Mutating a minibinder against a GntR family regulator

This site asks a binder to cover nonpolar side chains while also satisfying exposed backbone groups and the arginines around them. Burying the first is favorable, but burying the others is costly unless they find partners. The target is a GntR family transcriptional regulator from Actinomycetota, and the design was a 94-residue minibinder. All structures and effects described here come from computational prediction, and real binding may differ.

Target sequence: MDTAPPAAADSTADSPAGKGKALVDDTAAAIRARILSGEIPIGAQLRQAELAGALGVSRTPVREALRQLQAGGLIEVLPNRGAVVRVPSPWEVREAYEIRAELEGLACVRAVRAITPAILRELREANETVRAVSGGGTPGEGASPSTAANDCFHTLIHTVAGNQRLARAIKDVNEAFPRNVSALVLHDNPRHREDNIREHERIVEALAAEDAERARAEMKAHVTSAGEQLARWYEQRSATVFRG

Starting binder: GDDDDDDEEIEAFAEAFMEEMMEAAEELTDDEEEREQFRERLEDGMENFDFEEDDDDDEFDEEAFENAFREFMFTFMVFNVPDIWSEVIERVMQ

Folding the sequences together gives this model.
Amino acid sequence: MDTAPPAAADSTADSPAGKGKALVDDTAAAIRARILSGEIPIGAQLRQAELAGALGVSRTPVREALRQLQAGGLIEVLPNRGAVVRVPSPWEVREAYEIRAELEGLACVRAVRAITPAILRELREANETVRAVSGGGTPGEGASPSTAANDCFHTLIHTVAGNQRLARAIKDVNEAFPRNVSALVLHDNPRHREDNIREHERIVEALAAEDAERARAEMKAHVTSAGEQLARWYEQRSATVFRG
Amino acid sequence: GDDDDDDEEIEAFAEAFMEEMMEAAEELTDDEEEREQFRERLEDGMENFDFEEDDDDDEFDEEAFENAFREFMFTFMVFNVPDIWSEVIERVMQ
Repeated sequence: MDTAPPAAADSTADSPAGKGKALVDDTAAAIRARILSGEIPIGAQLRQAELAGALGVSRTPVREALRQLQAGGLIEVLPNRGAVVRVPSPWEVREAYEIRAELEGLACVRAVRAITPAILRELREANETVRAVSGGGTPGEGASPSTAANDCFHTLIHTVAGNQRLARAIKDVNEAFPRNVSALVLHDNPRHREDNIREHERIVEALAAEDAERARAEMKAHVTSAGEQLARWYEQRSATVFRG
Repeated sequence: GDDDDDDEEIEAFAEAFMEEMMEAAEELTDDEEEREQFRERLEDGMENFDFEEDDDDDEFDEEAFENAFREFMFTFMVFNVPDIWSEVIERVMQ
């Protein structure tokens, strides 16, 4: 792909190279979002013609977008099957969540300084939505409602923390592999749902008390617990697939 | 032509596969909603599967197709359905 910078714009047109790169980047972002949401599930084949049709683009930007996603580790190419959504290993899940725990703990420390009653209400509402939605969700207005509600809780804290580099670092860790199987994790062990909700409540209580060190500790414990739940889920399912 | 015959064999294989899976699902549970969700996931996997052969191969390799299909469907289903289905998946696809 030619990545030359766009030429200076004339009155009516952008550089074809600049438009082509932007189209590839937009296509990759759209495919990534579908994978992370579970719309394109783990192990699914990524067929260029179907993706091109679904996204309203030609196959060329799709092919280049898939190369970007492969380089980022979200997909892999397998013999006789082409590009597939990669199954993460349990160890890389644990490593990612170790990093995430530290970053999100810092986000809580920073968020204490900007916490308001309105933000606390938004956090409680997001947590109540997590309680109210069923696992697995029905396809509809986007990502799984359970995953979307959980992401909303965390994203609000990242936003309130007011550090865009921190928010970007957390996002980068989260996008290293699909996390959309959380509904199946909760379906397989419903006790995790209530544990996660109580953990969120403890974070909110620490934020409401303006207790920065408690907020950090509660968030780190929560993220570590969520990571272990997910890693064990992958460990059990991977043992089934790779036993032979 | 040969392509039409291969399509019919593929469709018959997929139908037999689906029937076998759903028979096992009925043995596992009477819950019709759970079975329908399982069927939908199987259909998703089967619609997603695409068998890519080497361009130099002039002949359809039925055994290679069926092996790739079973391997794909096994991994796909293991990671995309509740764990109550694990025994069905292992029994039918192993």

At the start, binder N48 and the loop after it lay along target A44, Q45, R47 and N80, largely through hydrogen bonds involving backbone. On the binder's third helix, F79 sat among target I42, V87, W233, Y234 and R237. Binder E71 and E90 formed salt bridges with target R81 and R243, respectively.

The first mutant changed N to Q at position 48, F to L at position 51, F to V at position 74 and F to L at position 76. Predicted affinity was much lower. The longer glutamine lost the hydrogen bond to the backbone of target Q45, and binder L51 let go of target N80. Binder L76 kept its contacts, so the trouble may have centered on the loop region.

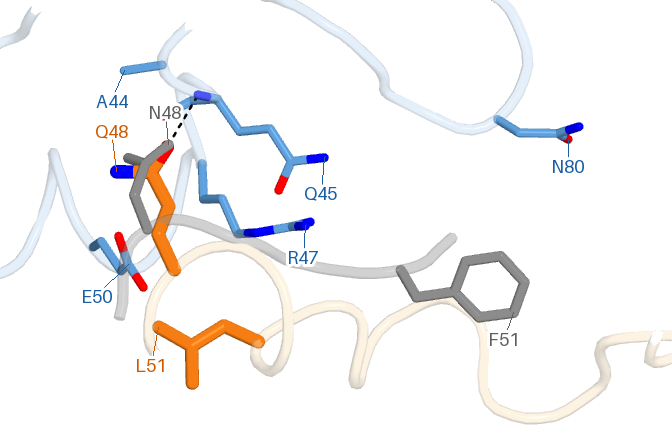
N to Q at position 48 and F to L at position 51 near target Q45, R47 and N80, with old side chains gray, new ones orange and target residues blue. The close-ups each come from a single predicted structure, whose polar contacts are dashed; the discussion ignores those that don't recur across predictions.

Changing N to L at position 48, E to A at position 52 and F to W at position 74 also left predicted affinity far lower. The binder could not be placed reliably. Leucine cannot make asparagine's side-chain hydrogen bond to target Q45, which is one possible cause.

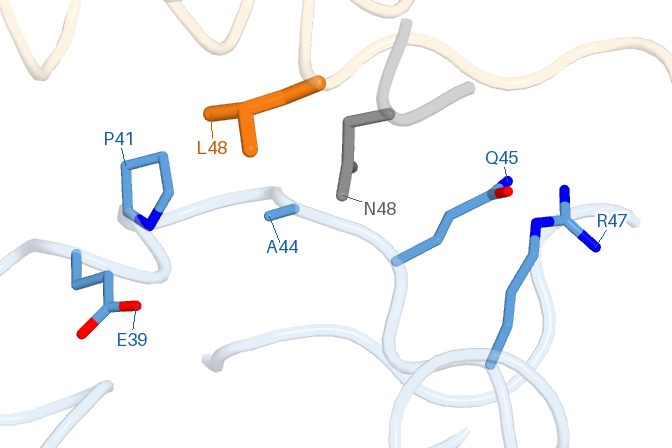
N to L at position 48, with target A44, Q45 and R47.

Next came D to T at position 50, F to W at position 72, F to V at position 79 and E to D at position 90, with much lower predicted affinity. No dependable complex emerged. Valine would probably underfill the pocket by target W233, and the shorter aspartate might fall short of target R243.

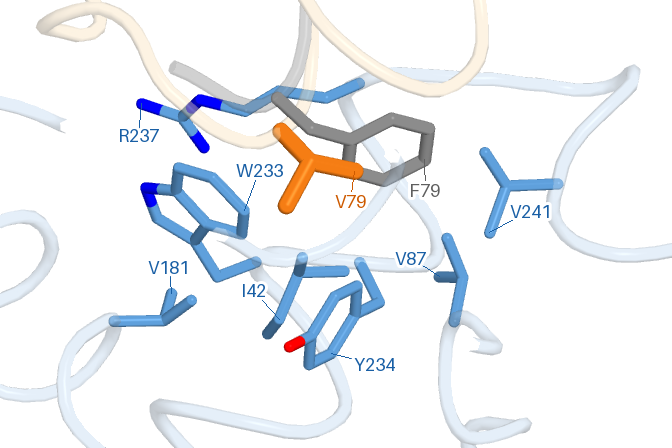
F to V at position 79, with target I42, V87, W233 and Y234.

Predicted affinity was far lower with D to A at position 50, F to Y at positions 72 and 79, and N to F at position 80. The binding mode was uncertain. Binder N80 had hydrogen bonded to the backbone of target I42, something a phenyl ring cannot do.

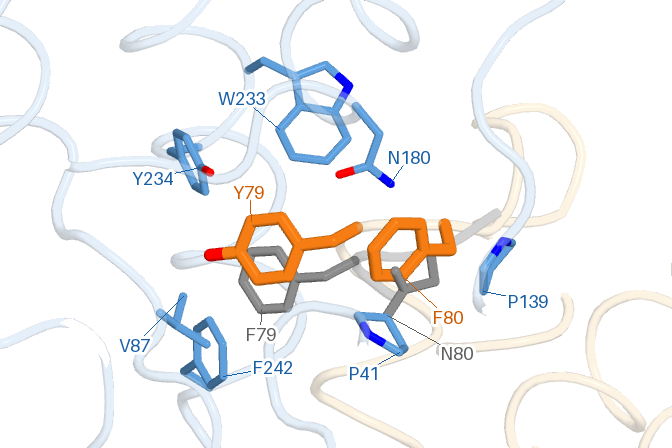
F to Y at position 79 and N to F at position 80, with target P41, V87, W233 and Y234.

A mutant with E to M at position 47, E to A at position 52, E to Q at position 71 and F to M at position 76 had lower predicted affinity. Neutral Q71 still touched target R81 but gave up the salt bridge, and the binder's unchanged N48 lost its hold on target A44 and Q45. Binder A52 kept the backbone pairing with target N80, so that bond did not require glutamate.

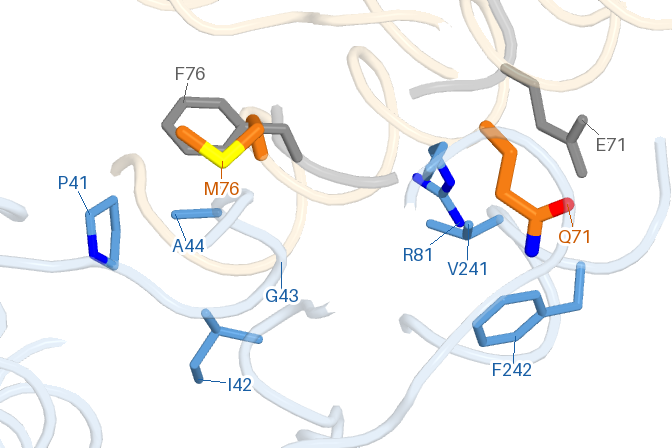
F to M at position 76 and E to Q at position 71, with target P41, A44, R81 and F242.

Combining D to N at position 50, E to R at position 52, F to W at position 74 and F to Y at position 79 drove predicted affinity much lower. There was no trustworthy arrangement to inspect, though an arginine in this loop might be repelled by target R47 and R81.

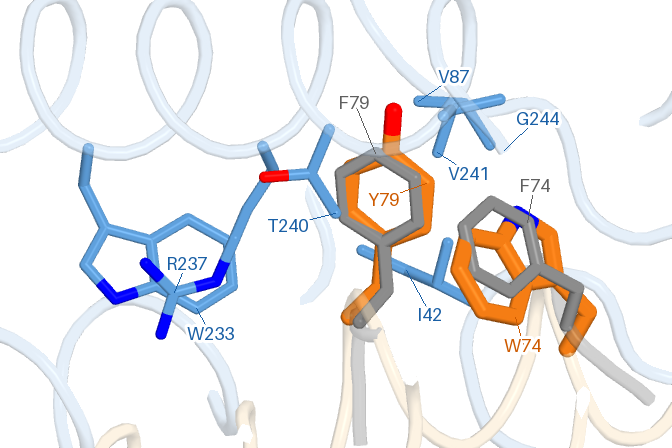
F to Y at position 79 and F to W at position 74, with target I42, W233, T240 and V241.

The next mutant changed E to L at position 34, D to Q at position 56, F to H at position 72 and P to T at position 82. Predicted affinity was much higher, and all four were carried forward in the best design so far. The contacts explain this poorly. Positions 34 and 56 had no lasting contact with the target, histidine only grazed target Q45 and R81 where phenylalanine had packed, and threonine kept target H187 but lost L184. Elsewhere, binder E52 gained contact with target R81, and binder M93 with target T240 and V241. Replacing the proline just before the fourth helix may have let that helix settle, but no mutant isolated it.

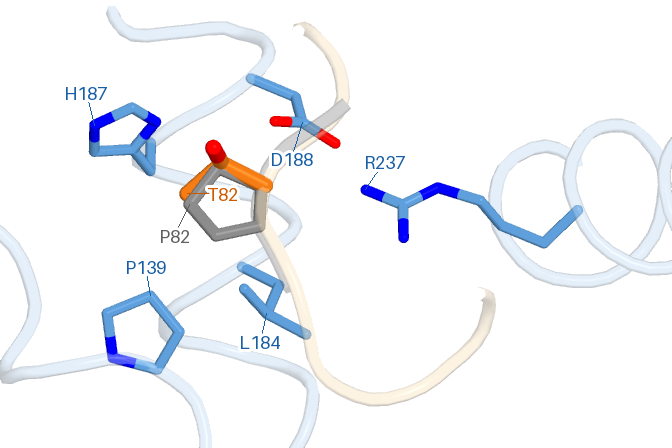
P to T at position 82, with target L184, H187 and D188.

On this new background, N to E at position 48, A to E at position 68, F to D at position 79 and E to D at position 90 made predicted affinity far lower. The binder found no convincing position. Burying a carboxylate in the largely nonpolar pocket around binder position 79 was probably expensive.

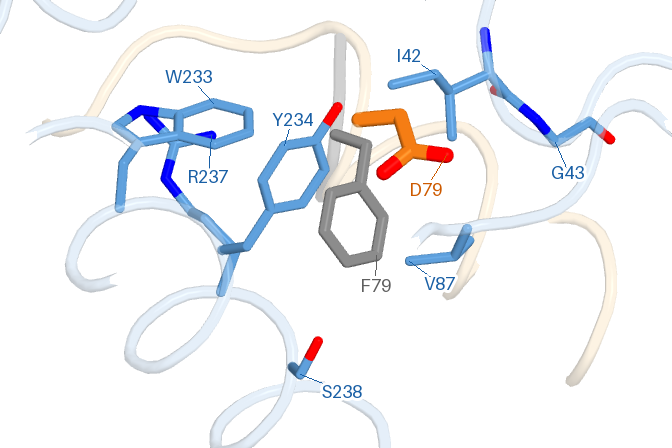
F to D at position 79, laid onto the earlier design's pose, with target I42, V87, W233 and Y234.

Much lower predicted affinity also followed E to D at position 47, N to Y at position 48, F to S at position 74 and D to Q at position 83. The complex was too uncertain to interpret. Binder D83 had sat near the like charge of target D188, but any benefit from neutralizing it was evidently outweighed.

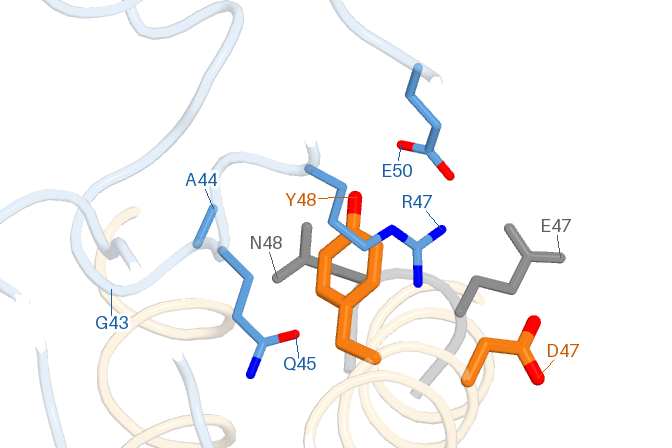
N to Y at position 48 and E to D at position 47, laid onto the earlier pose, with target A44, Q45 and R47.

With F to L at position 49, D to N at position 50, E to Q at position 52 and E to S at position 90, predicted affinity was far lower, and placement was again unreliable. The mutations removed acids near target R47, R81 and R243, so weaker charge complementarity is a plausible reason.

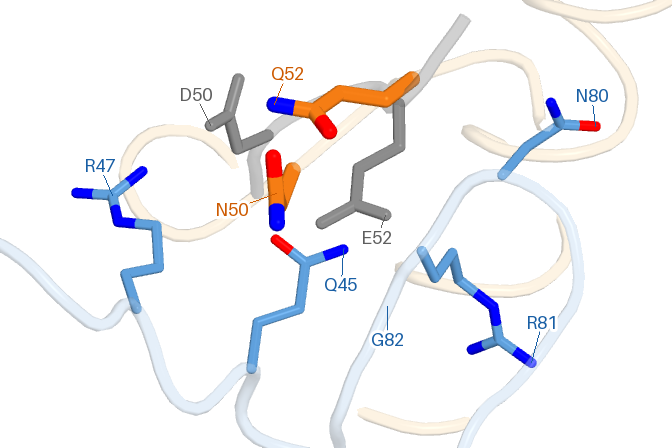
E to Q at position 52 and D to N at position 50, laid onto the earlier pose, with target R47, N80 and R81.

Mutating N to H at position 48, F to S at position 76 and V to W at position 78 gave much lower predicted affinity and no well-defined complex. Serine would probably leave target P41 and A44 uncovered, while tryptophan might crowd the spot where valine had rested against target R237 and V241.

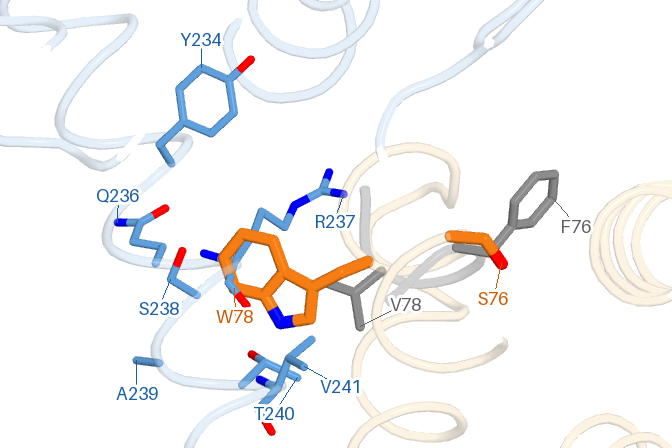
V to W at position 78 and F to S at position 76, laid onto the earlier pose, with target R237, T240 and V241.

Another mutant carried R to Y at position 41, D to Q at position 50, F to I at position 74 and F to Y at position 79. Its predicted affinity was far lower. Binder Y79 stayed in the pocket and even hydrogen bonded to the backbone of target S238. However, binder position 41 lost its hydrogen bond to the backbone of target P139, and binder E90 lost its salt bridge to target R243. Those losses, or the cost of burying a hydroxyl, may have exceeded the gain.

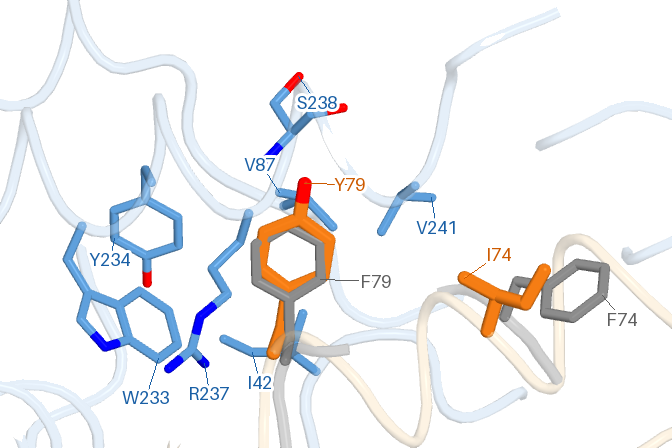
F to Y at position 79 and F to I at position 74, with target W233, Y234, S238 and V241.

With E to I at position 52, F to Y at position 76 and V to T at position 81, predicted affinity was higher, and this became the best design so far. Each kept its predecessor's contacts: isoleucine with target N80 and R81, tyrosine with target P41 and A44, and threonine, through its backbone, with target R237. The contacts therefore do not explain the gain. Branched isoleucine might favor the extended backbone that pairs with target N80, but its contribution cannot be separated from the others.

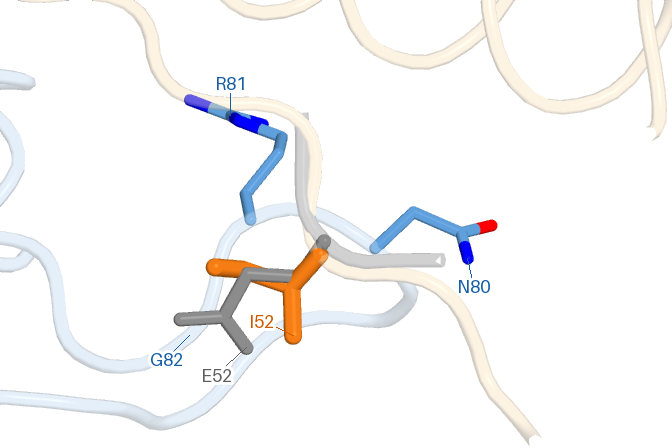
E to I at position 52, with target N80, R81 and G82.

From there, E to A at positions 33 and 40 and F to G at position 51 gave lower predicted affinity. Neither helix position contacted the target steadily, before or after. Glycine gave up the ring's packing against target N80, and binder I52 lost a hydrogen bond to that residue, suggesting a looser loop.

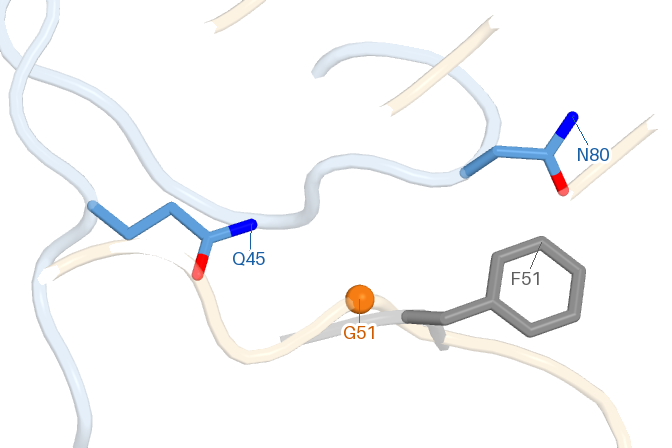
F to G at position 51, with target Q45 and N80.

Predicted affinity came out much lower for F to Y at position 49, F to L at position 51, H to D at position 72 and E to W at position 90. Binder D72 gained a salt bridge with target R81, but tryptophan could only lie against target R243 where glutamate had paired with its charge. Leucine again failed to hold target N80, and binder N48 came away from target Q45.

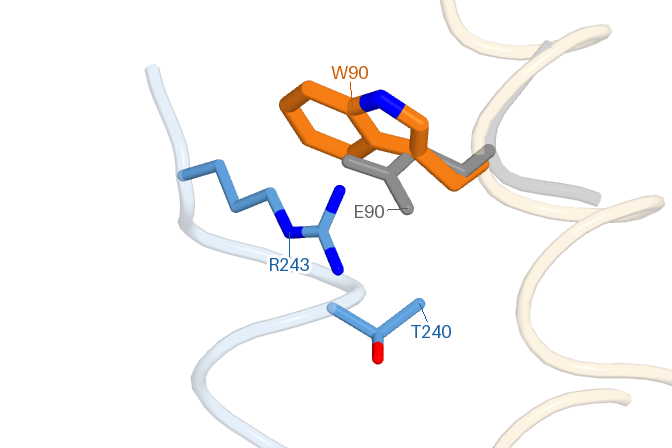
E to W at position 90, with target T240 and R243.

Changing N to L at position 48, I to T at position 52 and A to Y at position 64 left predicted affinity far lower. Leucine shifted from target A44 and Q45 to P41, and threonine lost the backbone pairing with target N80. Binder Y64 now leaned on that asparagine and may have displaced the loop. Threonine is branched too, so branching alone did not secure the pairing.

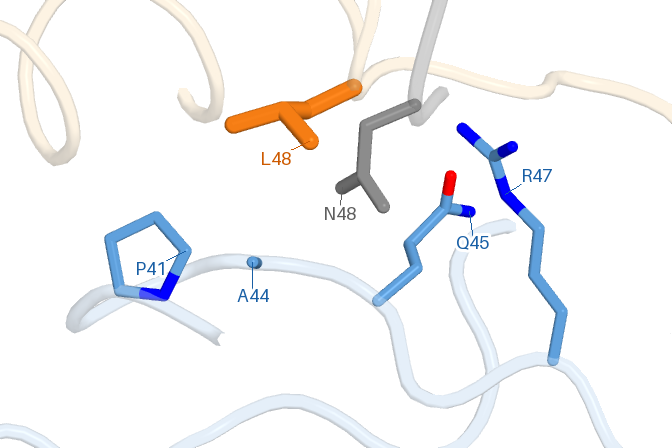
N to L at position 48, with target P41, A44, Q45 and R47.

A mutant with A to Y at position 64, F to S at position 79 and S to N at position 86 had much lower predicted affinity. Serine kept only target I42 from the pocket the ring had filled, the likeliest cause, and binder E90 lost its salt bridge. Binder Y64 made no lasting contact, and a new hydrogen bond from binder N86 to target R237 did not compensate.

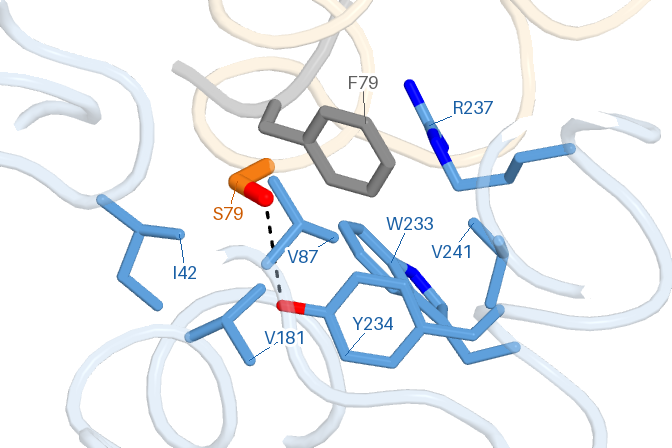
F to S at position 79, with target I42, V87, W233 and Y234.

The best design overall carried L34, I52, Q56, H72, Y76, T81 and T82. Its predicted affinity was much higher than the starting design's, and its interface was modelled with confidence.

Final binder: GDDDDDDEEIEAFAEAFMEEMMEAAEELTDDEELREQFRERLEDGMENFDFIEDDQDDEFDEEAFENAFREHMFTYMVFNTTDIWSEVIERVMQ

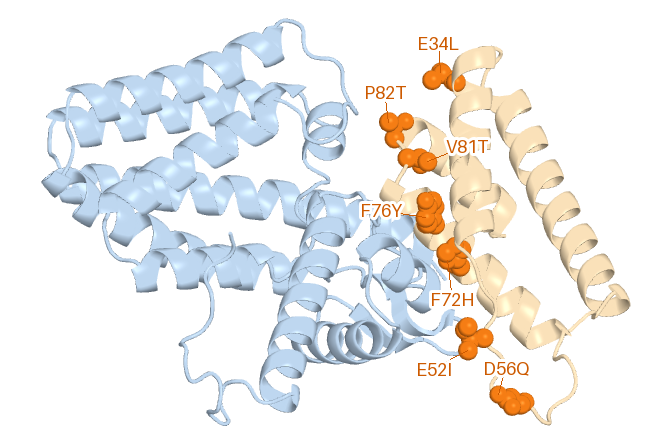
The final complex, with the target pale blue, the binder pale orange and side chains that differ from the start as orange spheres.

Because mutations always came in groups, the preferences at single positions are inferences. The predictions favor phenylalanine at binder position 79, filling the pocket of target I42, V87, W233 and Y234. Around it they favor a compact valine at 78, an aromatic ring at 76 over target P41 and A44, and asparagine at 80 to bond with the backbone of target I42. Along target Q45, R47 and N80, they favor asparagine at binder position 48, aspartate at 50, phenylalanine at 51 and a residue at 52, such as isoleucine, that preserves the backbone pairing. Glutamates at binder positions 71 and 90 suit target R81 and R243, while positions 72, 81 and 82 accept neutral polar side chains. The predictions argue against shrinking the side chain at 79 or making it polar, replacing the asparagine at 48, removing the ring at 51, and trading the established salt bridges for new contacts elsewhere.